A glycine flanked by two aspartates sits midway along a loop of the DUF7344 domain-containing protein from Halobacterium jilantaiense. This loop and the nearby helices are the target site for an antibody Fv. All structures and binding changes described here are computational predictions, not observations.

The target sequence is: MKLVVCVLKYRMDDTLFTALADENRRRLLTLLATASDGDPPVRVPEDLLVSTPTSPETAVRLHHVHLPKLAAMGYVEWDPDSGTVRRGPAFEDLLPLLTVIHEHETAAGD

The starting Fv is: VH: QVQLVQSGAEVKKPGASVKVSCKASGYTFTSYNIHWVRQAPGQGLEYMGWINPRFNTTNYAQKFQGRVTMTRDTSISTVYMEVRRLRSDDTAVYYCATLSRSVRVWGQGTLVTVSS VL: DIVMTQSPSSLSASVGDRVTITCRASQNINNALHWYQHEPGKAPKLLIYAASNLQGGVTSRFSGSGSGTDFTLTISTLQPEDFATYYCLQSDYSPRTFGGGTKVDIK

In silico complex, binder last:
């Protein structure tokens, strides 16, 4: 049984692929899946940028593009006033595909 | 029904190693970390660290760094916690737990006794 | 590591008493403070999460308050089943750290 076939046995839709199409969204979702473990909340941009501190433009896009998108899809619960992010009610739907993408990225991305 | 079931009690000599198992059921094993906590006789609860079963990543409290190894076998929904170079002060009840808001369950505990 | 200073370390109380237990964190942990009840031979039981939220299935005699560095667990009317040891746990910083515990004994 191939890993990709096993992951795709579950119901999939375009919102899932849309959510995972961006590198910064994947980094946030991986942090929510691992170190945060859904509690405590992840602080954005602080907790994400420490692992990959690059540009203020990334922080602006996280706040204005990525977090609103993920929240609307139900993948995260975001409090824009405090900057905190938790797993949303649909979060577990992401995990099979997120895991496959993460494995490819860590194997290839040195 | 969400459950964590641990392996049975162990008696070890100083310098040996112990490996405690924790089998999960009733939830998606790879979605949540497994945390380890111990309590020595007459002492408080002591946090040891966690393993993420999906990503196979670990985080150990500083006191245990270098002596503790956590591993998992996703095919049987089981994590393992190994303590090496045991000392008498490693005598304790060891617990595994999920601590997420969504899934909160503790194993029954495993007594590890280190005596000469 | 974050040091959680819990007090008192022990207390004696009677059924019906109001009991107050405190935890102080060595730095700001926001509301990431949880209270556990622990009896020997049993797994720890979560009472209060995120400073003030009552865990499902836990009696409303238990309440929590505080934020930042100072936190309080209150038992409004102590019952026979409440004689146990209580621990705070912070989860804002890695690693998670427990307070030293408060043993509540029958007077």
């Amino acid at each position: 049984m191939k890993l990709v076939v096993c992951v795709l046995k579950y119901r999939m839709d375009d919102t899932l692929f849309t959510a995972l199409a961006d590198e910064n969204r994947r980094r946030l979702l991986t942090l929510l899946a691992t170190a945060s473990d859904g509690d405590p909340p992840v602080r954005v941009p602080e907790d994400l940028l420490v692992s990959t501190p690059t540009s203020p433009e990334t922080a602006v896009r996280l706040h204005h593009v990525h977090l609103p998108k993920l929240a609307a899809m139900g993948y995260v619960e975001w409090d824009p006033d405090s900057g905190t992010v938790r797993r949303g009610p649909a979060f577990e739907d992401l995990l099979p595909l997120l895991t496959v993408i993460h494995e490819h990225e860590t194997a290839a991305g040195d | 029904q969400v459950q964590l079931v641990q392996s049975g009690a162990e008696v070890k000599k100083p310098g040996a190693s112990v490996k405690v198992s924790c089998k999960a059921s009733g939830y998606t094993f790879t979605s949540y970390n497994i945390h380890w906590v111990r309590q020595a006789p007459g002492q408080g609860l002591e946090y040891m660290g966690w393993i993420n079963p999906r990503f196979n990543t670990t985080n150990y409290a500083q006191k245990f760094q270098g002596r503790v190894t956590m591993t998992r076998d996703t095919s049987i929904s089981t994590v393992y916690m190994e303590v090496r170079r045991l000392r008498s002060d490693d005598t304790a009840v060891y617990y595994c737990a999920t601590l997420s808001r969504s899934v909160r369950v503790w194993g029954q505990g495993t007594l590890v006794t280190v005596s000469s | 590591d974050i040091v959680m200073t819990q007090s008192p370390s022990s207390l004696s109380a009677s059924v019906g008493d109001r009991v107050t237990i405190t935890c102080r964190a060595s730095q700001n942990i926001n509301n990431a403070l949880h209270w556990y009840q622990h009896e020997p031979g049993k797994a720890p039981k979560l009472l209060i999460y995120a400073a003030s939220n009552l865990q499902g299935g836990v009696t409303s005699r238990f309440s929590g308050s505080g934020s930042g560095t100072d936190f309080t667990l209150t038992i409004s009317t102590l019952q026979p089943e409440d004689f146990a040891t209580y621990y705070c746990l912070q989860s804002d910083y890695s690693p998670r750290t427990f307070g030293g515990g408060t043993k509540v004994d029958i007077k």

Numbering is sequential along each chain. Antibody residues are marked heavy or light, and all others belong to the target. Initially, heavy Phe55 rests against the helical residues Ala33, Thr34 and His102, heavy Asn33, His35 and Ser100 hydrogen-bond to the target's Asp37, and light Asp92 forms a salt bridge with Arg43. Each design is made from, and compared with, the best so far, termed the incumbent.

The first design carries light S94R, and predicted affinity improves. The serine in CDR-L3 has no steady partner, whereas the arginine lies against Pro40, hydrogen-bonds to the backbone of Pro40 and Pro41, and forms a salt bridge with Asp47. A long, cationic donor plausibly suits this cluster of carbonyl and carboxylate oxygens. The pose also shifts, with heavy Asn33 exchanging Asp37 for Asp39 and new hydrogen bonds reaching His102 and Arg43. This design becomes the incumbent.

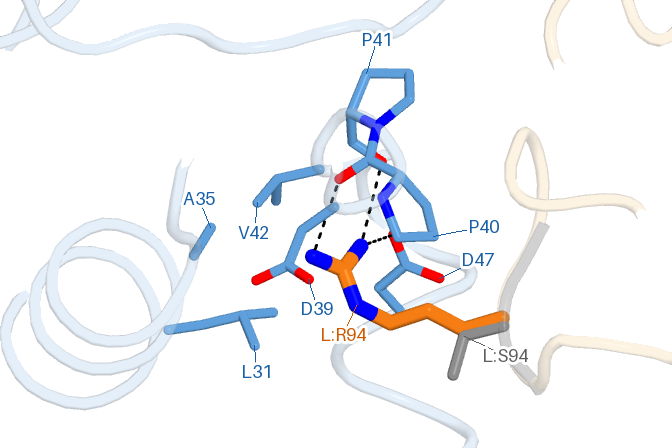
Light S94R in the new pose, with the overlaid old side chain gray, the new one orange, and target residues including Pro40, Pro41 and Asp47 blue. Each close-up shows one of several predicted models, with close polar atoms joined by dashes; a bond that most other predictions lack is treated as absent in the text.

When heavy S100R/R101A is introduced, predicted binding is greatly weakened. In the incumbent's CDR-H3, heavy Ser100 grazes Ser36 and Asp37, and heavy Arg101 lies against Asp37 and Gly38. The variant cannot be placed reliably, so crowding at the first position and lost packing at the second remain alternative conjectures.

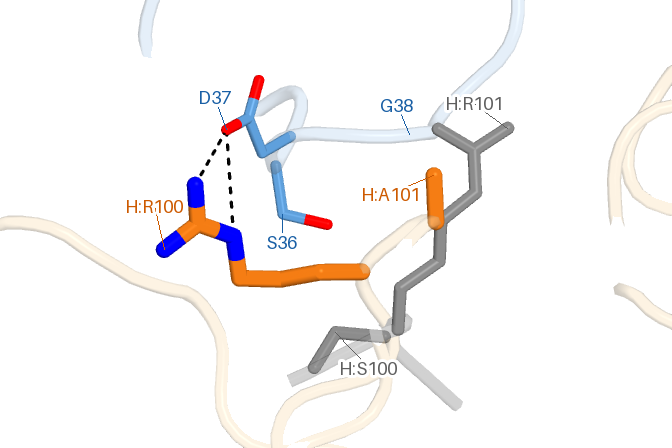
Heavy S100R/R101A beside target Ser36, Asp37 and Gly38.

Heavy S100V is classed by the prediction as strongly affinity-reducing. No dependable pose emerges, but the single substitution shows that the serine matters despite its faint contacts. A small, polar residue may fit beside Ser36 and Asp37, or support the shape of CDR-H3, as a branched hydrophobe cannot.

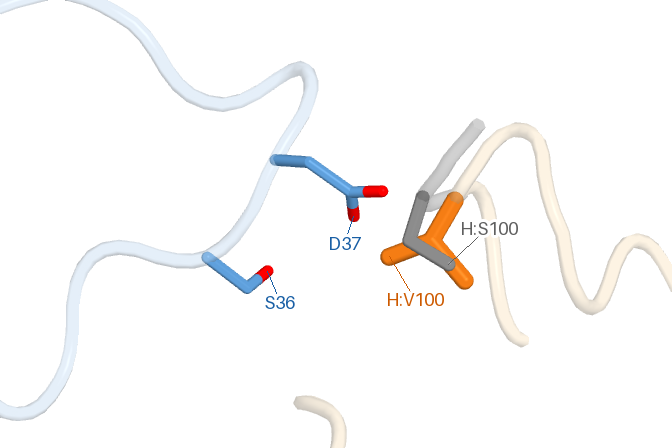
Heavy S100V, laid onto the earlier pose, with target Ser36 and Asp37.

Once heavy T57Q is made, the antibody is expected to grip the target about as tightly as the incumbent does. The threonine in CDR-H2 only brushes Thr30, Thr34 and His102, while the longer glutamine settles against Thr30 and Thr34 and hydrogen-bonds to the latter. The cost of ordering and desolvating a flexible amide may cancel these gains, and the substitution is not kept.

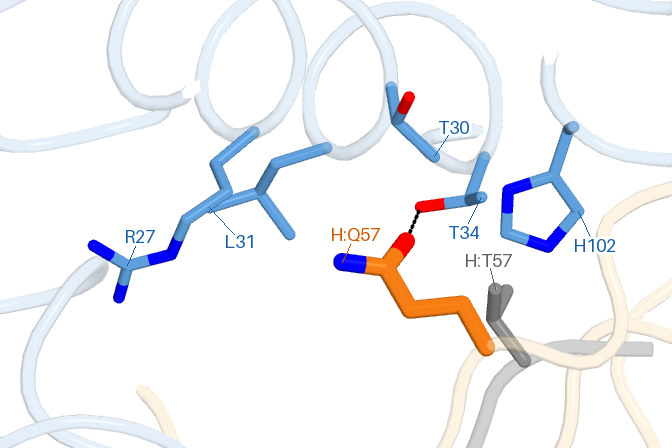
Heavy T57Q with target Thr30, Thr34 and His102.

With light R96Y, computed affinity falls sharply. The arginine donates a hydrogen bond to the Gly38 backbone and pairs with Asp39. Tyrosine has no positive charge to offer this acidic turn, which is a likely cause, although the variant's own binding geometry is unresolved.

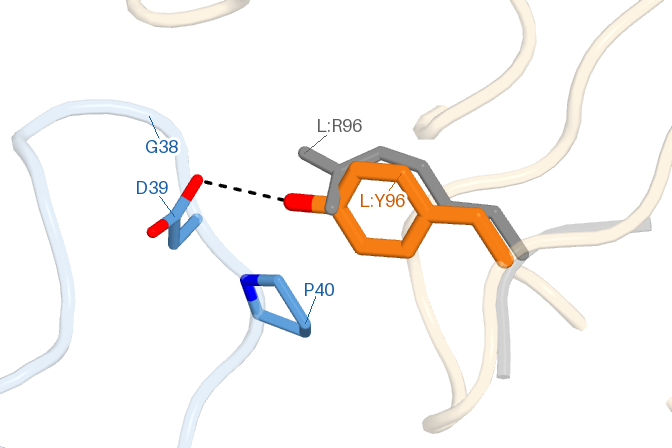
Light R96Y with target Gly38, Asp39 and Pro40.

When heavy S100P/R101M enters the incumbent, modelled binding is much weaker. Proline removes the hydroxyl near Ser36 and Asp37 and constrains the backbone, while methionine removes the charge beside Asp37 and Gly38. Neither can be singled out, and the pose is uncertain, but the result agrees with the other replacements of heavy Ser100.

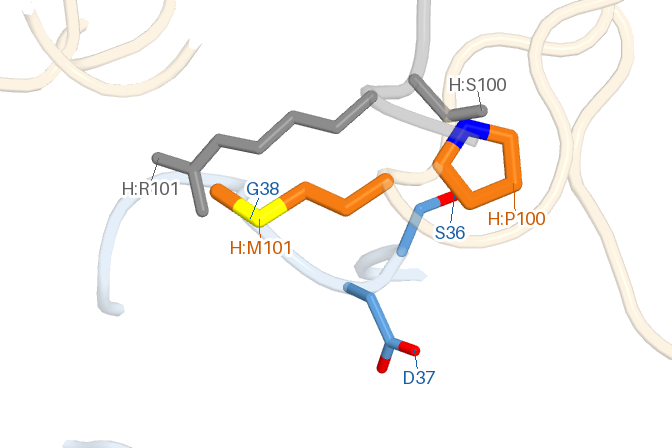
Heavy S100P/R101M beside target Ser36, Asp37 and Gly38.

The prediction for heavy F55L is a large reduction in affinity. The phenylalanine spans two helices, touching Thr30, Ala33 and Thr34 on one and Thr99 and His102 on the other. The leucine variant has no trustworthy placement. Hydrophobicity alone appears insufficient here, perhaps because only a broad, flat ring covers both surfaces.

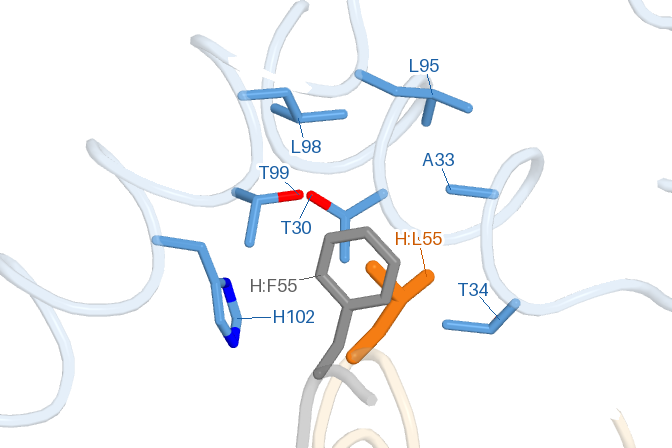
Heavy F55L, laid onto the earlier pose, with target Thr30, Ala33, Thr34, Thr99 and His102.

Once light R94K is made, the antibody is predicted to hold the target far more loosely. Lysine preserves the charge, yet no convincing complex results. Its compact amino group presumably cannot reproduce the guanidinium's spread of donors, with which arginine can engage Asp47 and the backbone of Pro40 and Pro41 together.

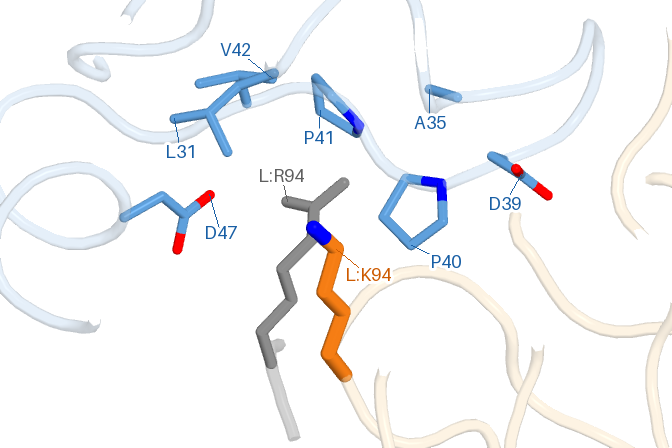
Light R94K with target Pro40, Pro41 and Asp47.

The next design carries heavy T58A/R101Y, and predicted affinity improves. Heavy position 58 has no persistent target contact as either threonine or alanine, and heavy Tyr101 lies against Asp37 and Gly38 just as the arginine does. A rigid ring may suit the exposed backbone around a glycine, but the contacts do not explain the gain or assign it to either substitution. Both pass into the new incumbent.

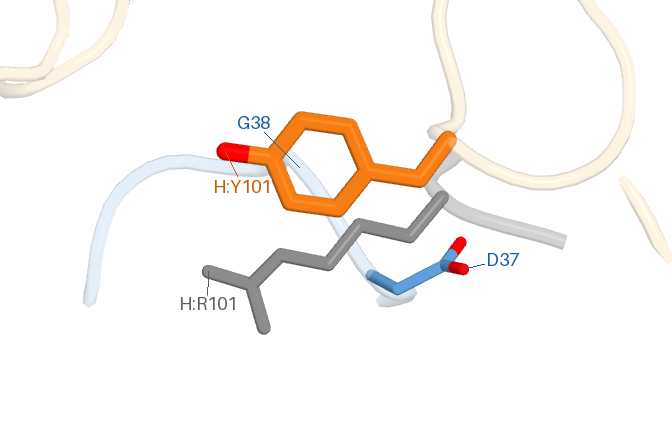
Heavy R101Y with target Asp37 and Gly38.

When heavy W50L/light D92W is introduced, computed binding is severely weakened. Heavy Trp50 covers Leu31 and Thr34, whereas the smaller leucine makes no lasting contact. Light Trp92 gains packing against Pro41 and retains the backbone hydrogen bond to Arg43, but forfeits the aspartate's salt bridge. Either loss, or both, could outweigh the new packing.

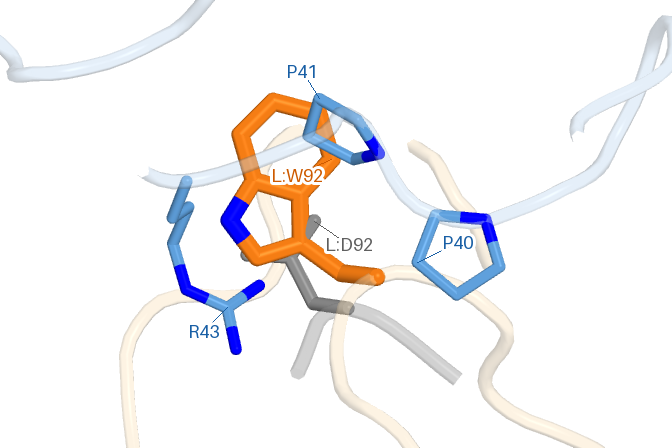
Light D92W with target Pro40, Pro41 and Arg43.

Light D92L/Y93E is modelled as strongly affinity-reducing. Both original residues engage Arg43, the aspartate through its charge and backbone and the tyrosine through packing. The variant's pose is undetermined, but moving the acid one position along evidently does not substitute for this pairing of a carboxylate with an aromatic neighbour.

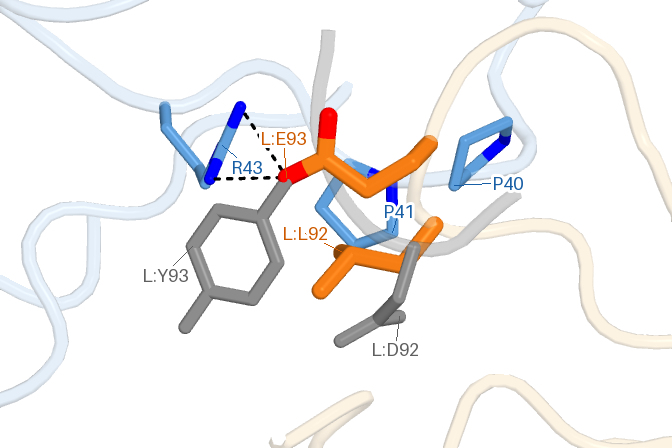
Light D92L/Y93E with target Pro40, Pro41 and Arg43.

Once heavy R54K/T57V is made, the antibody is expected to grip more tightly than the incumbent, which it replaces. Heavy Arg54 hydrogen-bonds to Thr99, which the lysine merely skims. At heavy position 57, the threonine's contact with His102 gives way to valine against Thr30. Elsewhere, light Ser91 gains a hydrogen bond to the Gly38 backbone, and heavy Phe55 loses its backbone bond to His102. A better nonpolar fit at Thr30 may contribute, although neither substitution is tested alone.

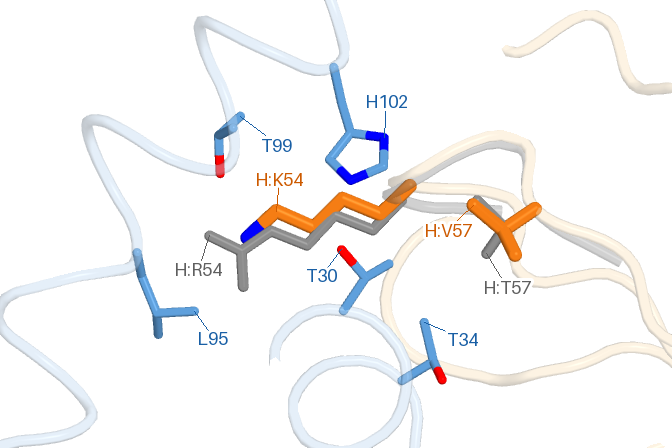
Heavy R54K/T57V with target Thr30, Thr99 and His102.

With the reversion light R94S, predicted affinity worsens. Serine only grazes Pro40 and Asp47, giving up the salt bridge and the hydrogen bonds to the proline backbone. Heavy Phe55 regains its bond to His102, apparently without making up the difference. The arginine thus remains useful in this altered background, and is retained.

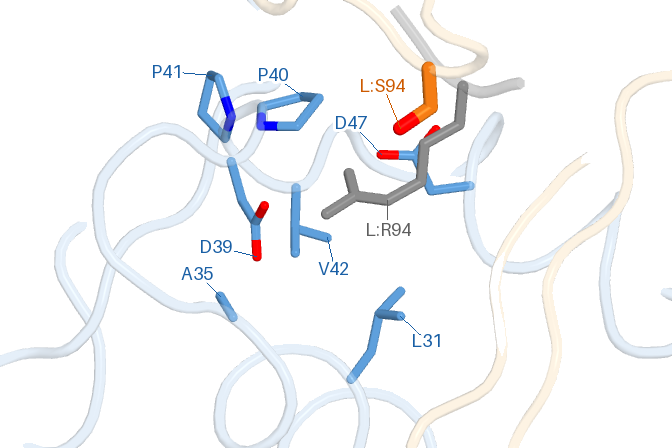
Light R94S with target Pro40, Pro41 and Asp47.

When heavy Y101R/light R94V is introduced, modelled binding is greatly weakened. Heavy Arg101 keeps a backbone hydrogen bond to Asp37 but lacks the tyrosine's packing against Asp37 and Gly38. Light Val94, short and nonpolar, finds no stable partner, and light Ser91 and Arg96 both lose their bonds to the target's Gly38. The penalty probably reflects a general loosening along the loop.

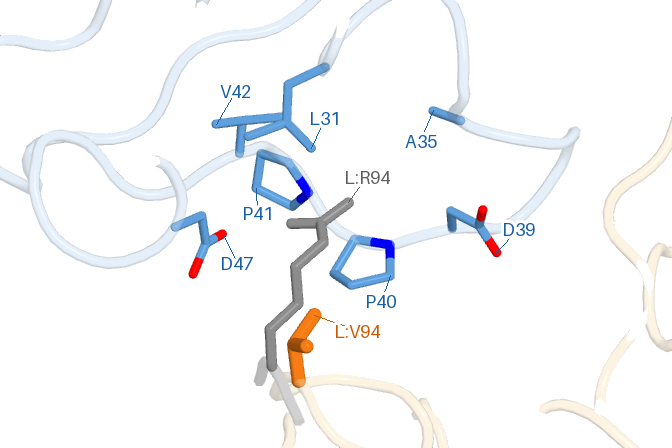
Light R94V with target Pro40, Pro41 and Asp47.

Heavy V57K/light R94S is computed to be strongly affinity-reducing. It removes the arginine's network around Pro40 and Asp47 together with the valine that meets Thr30, and leaves no reliable pose. Because the loss exceeds that of light R94S alone, lysine seems to add its own penalty, possibly by bringing a long, charged side chain against the helix.

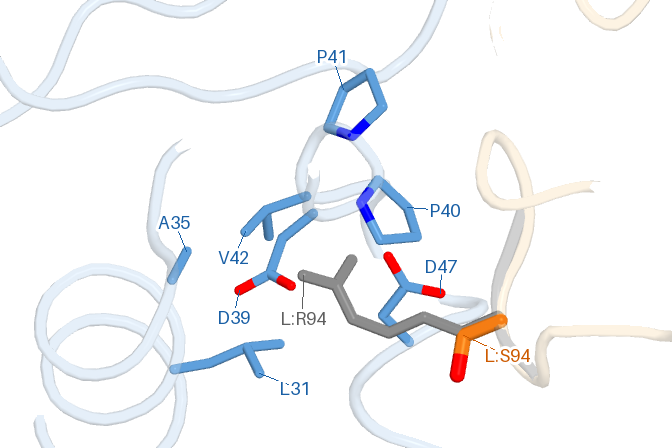
Light R94S, laid onto the earlier pose, with target Pro40, Pro41 and Asp47.

Once heavy F55Y is made, the predicted grip is about as tight as the incumbent's. Tyrosine preserves the contacts with Ala33, Leu98, Thr99 and His102, though not that with Thr30. Set beside the leucine result, this suggests that the aromatic ring is what counts and that a hydroxyl is merely tolerated. The phenylalanine stays.

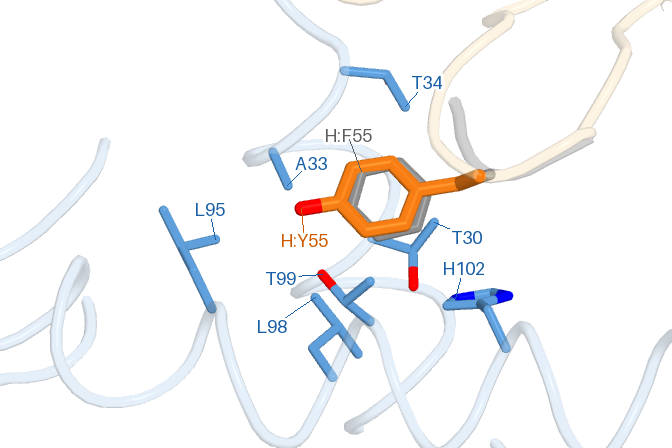
Heavy F55Y with target Thr30, Ala33, Leu98, Thr99 and His102.

The best design overall combines heavy R54K/T57V/T58A/R101Y with light S94R. It is predicted to bind far better than the starting Fv, with moderate confidence in the modelled interface.

Its sequence is: VH: QVQLVQSGAEVKKPGASVKVSCKASGYTFTSYNIHWVRQAPGQGLEYMGWINPKFNVANYAQKFQGRVTMTRDTSISTVYMEVRRLRSDDTAVYYCATLSYSVRVWGQGTLVTVSS VL: DIVMTQSPSSLSASVGDRVTITCRASQNINNALHWYQHEPGKAPKLLIYAASNLQGGVTSRFSGSGSGTDFTLTISTLQPEDFATYYCLQSDYRPRTFGGGTKVDIK

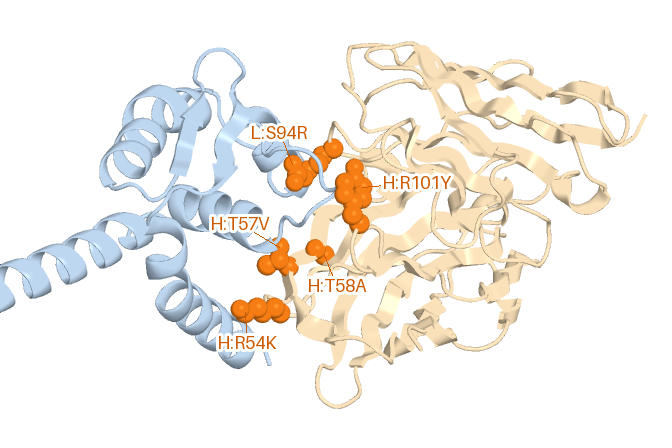
The whole final complex, with the target pale blue, the antibody pale orange, and side chains that differ from the start as orange spheres.

The predictions favor a binder that meets the target loop with matched charges and backbone hydrogen bonds. In CDR-L3, this means light Arg94 for Pro40, Pro41 and Asp47, light Arg96 for Gly38 and Asp39, and probably light Asp92 and Tyr93 for the target's Arg43. In CDR-H3, they favor a small serine at heavy position 100 and, on the evidence of paired substitutions only, tyrosine at heavy position 101.

Against the helices, they favor largely nonpolar packing: an aromatic ring at heavy position 55 and, less certainly, heavy Trp50 over Leu31 and Thr34 and an uncharged residue such as valine at heavy position 57. They disfavor enlarging or constraining heavy Ser100, exchanging the ring of heavy Phe55 for leucine, and giving up the charged residues of CDR-L3. At light position 94, even lysine is a poor substitute, so a side chain's shape and hydrogen-bonding capacity appear to matter along with its charge.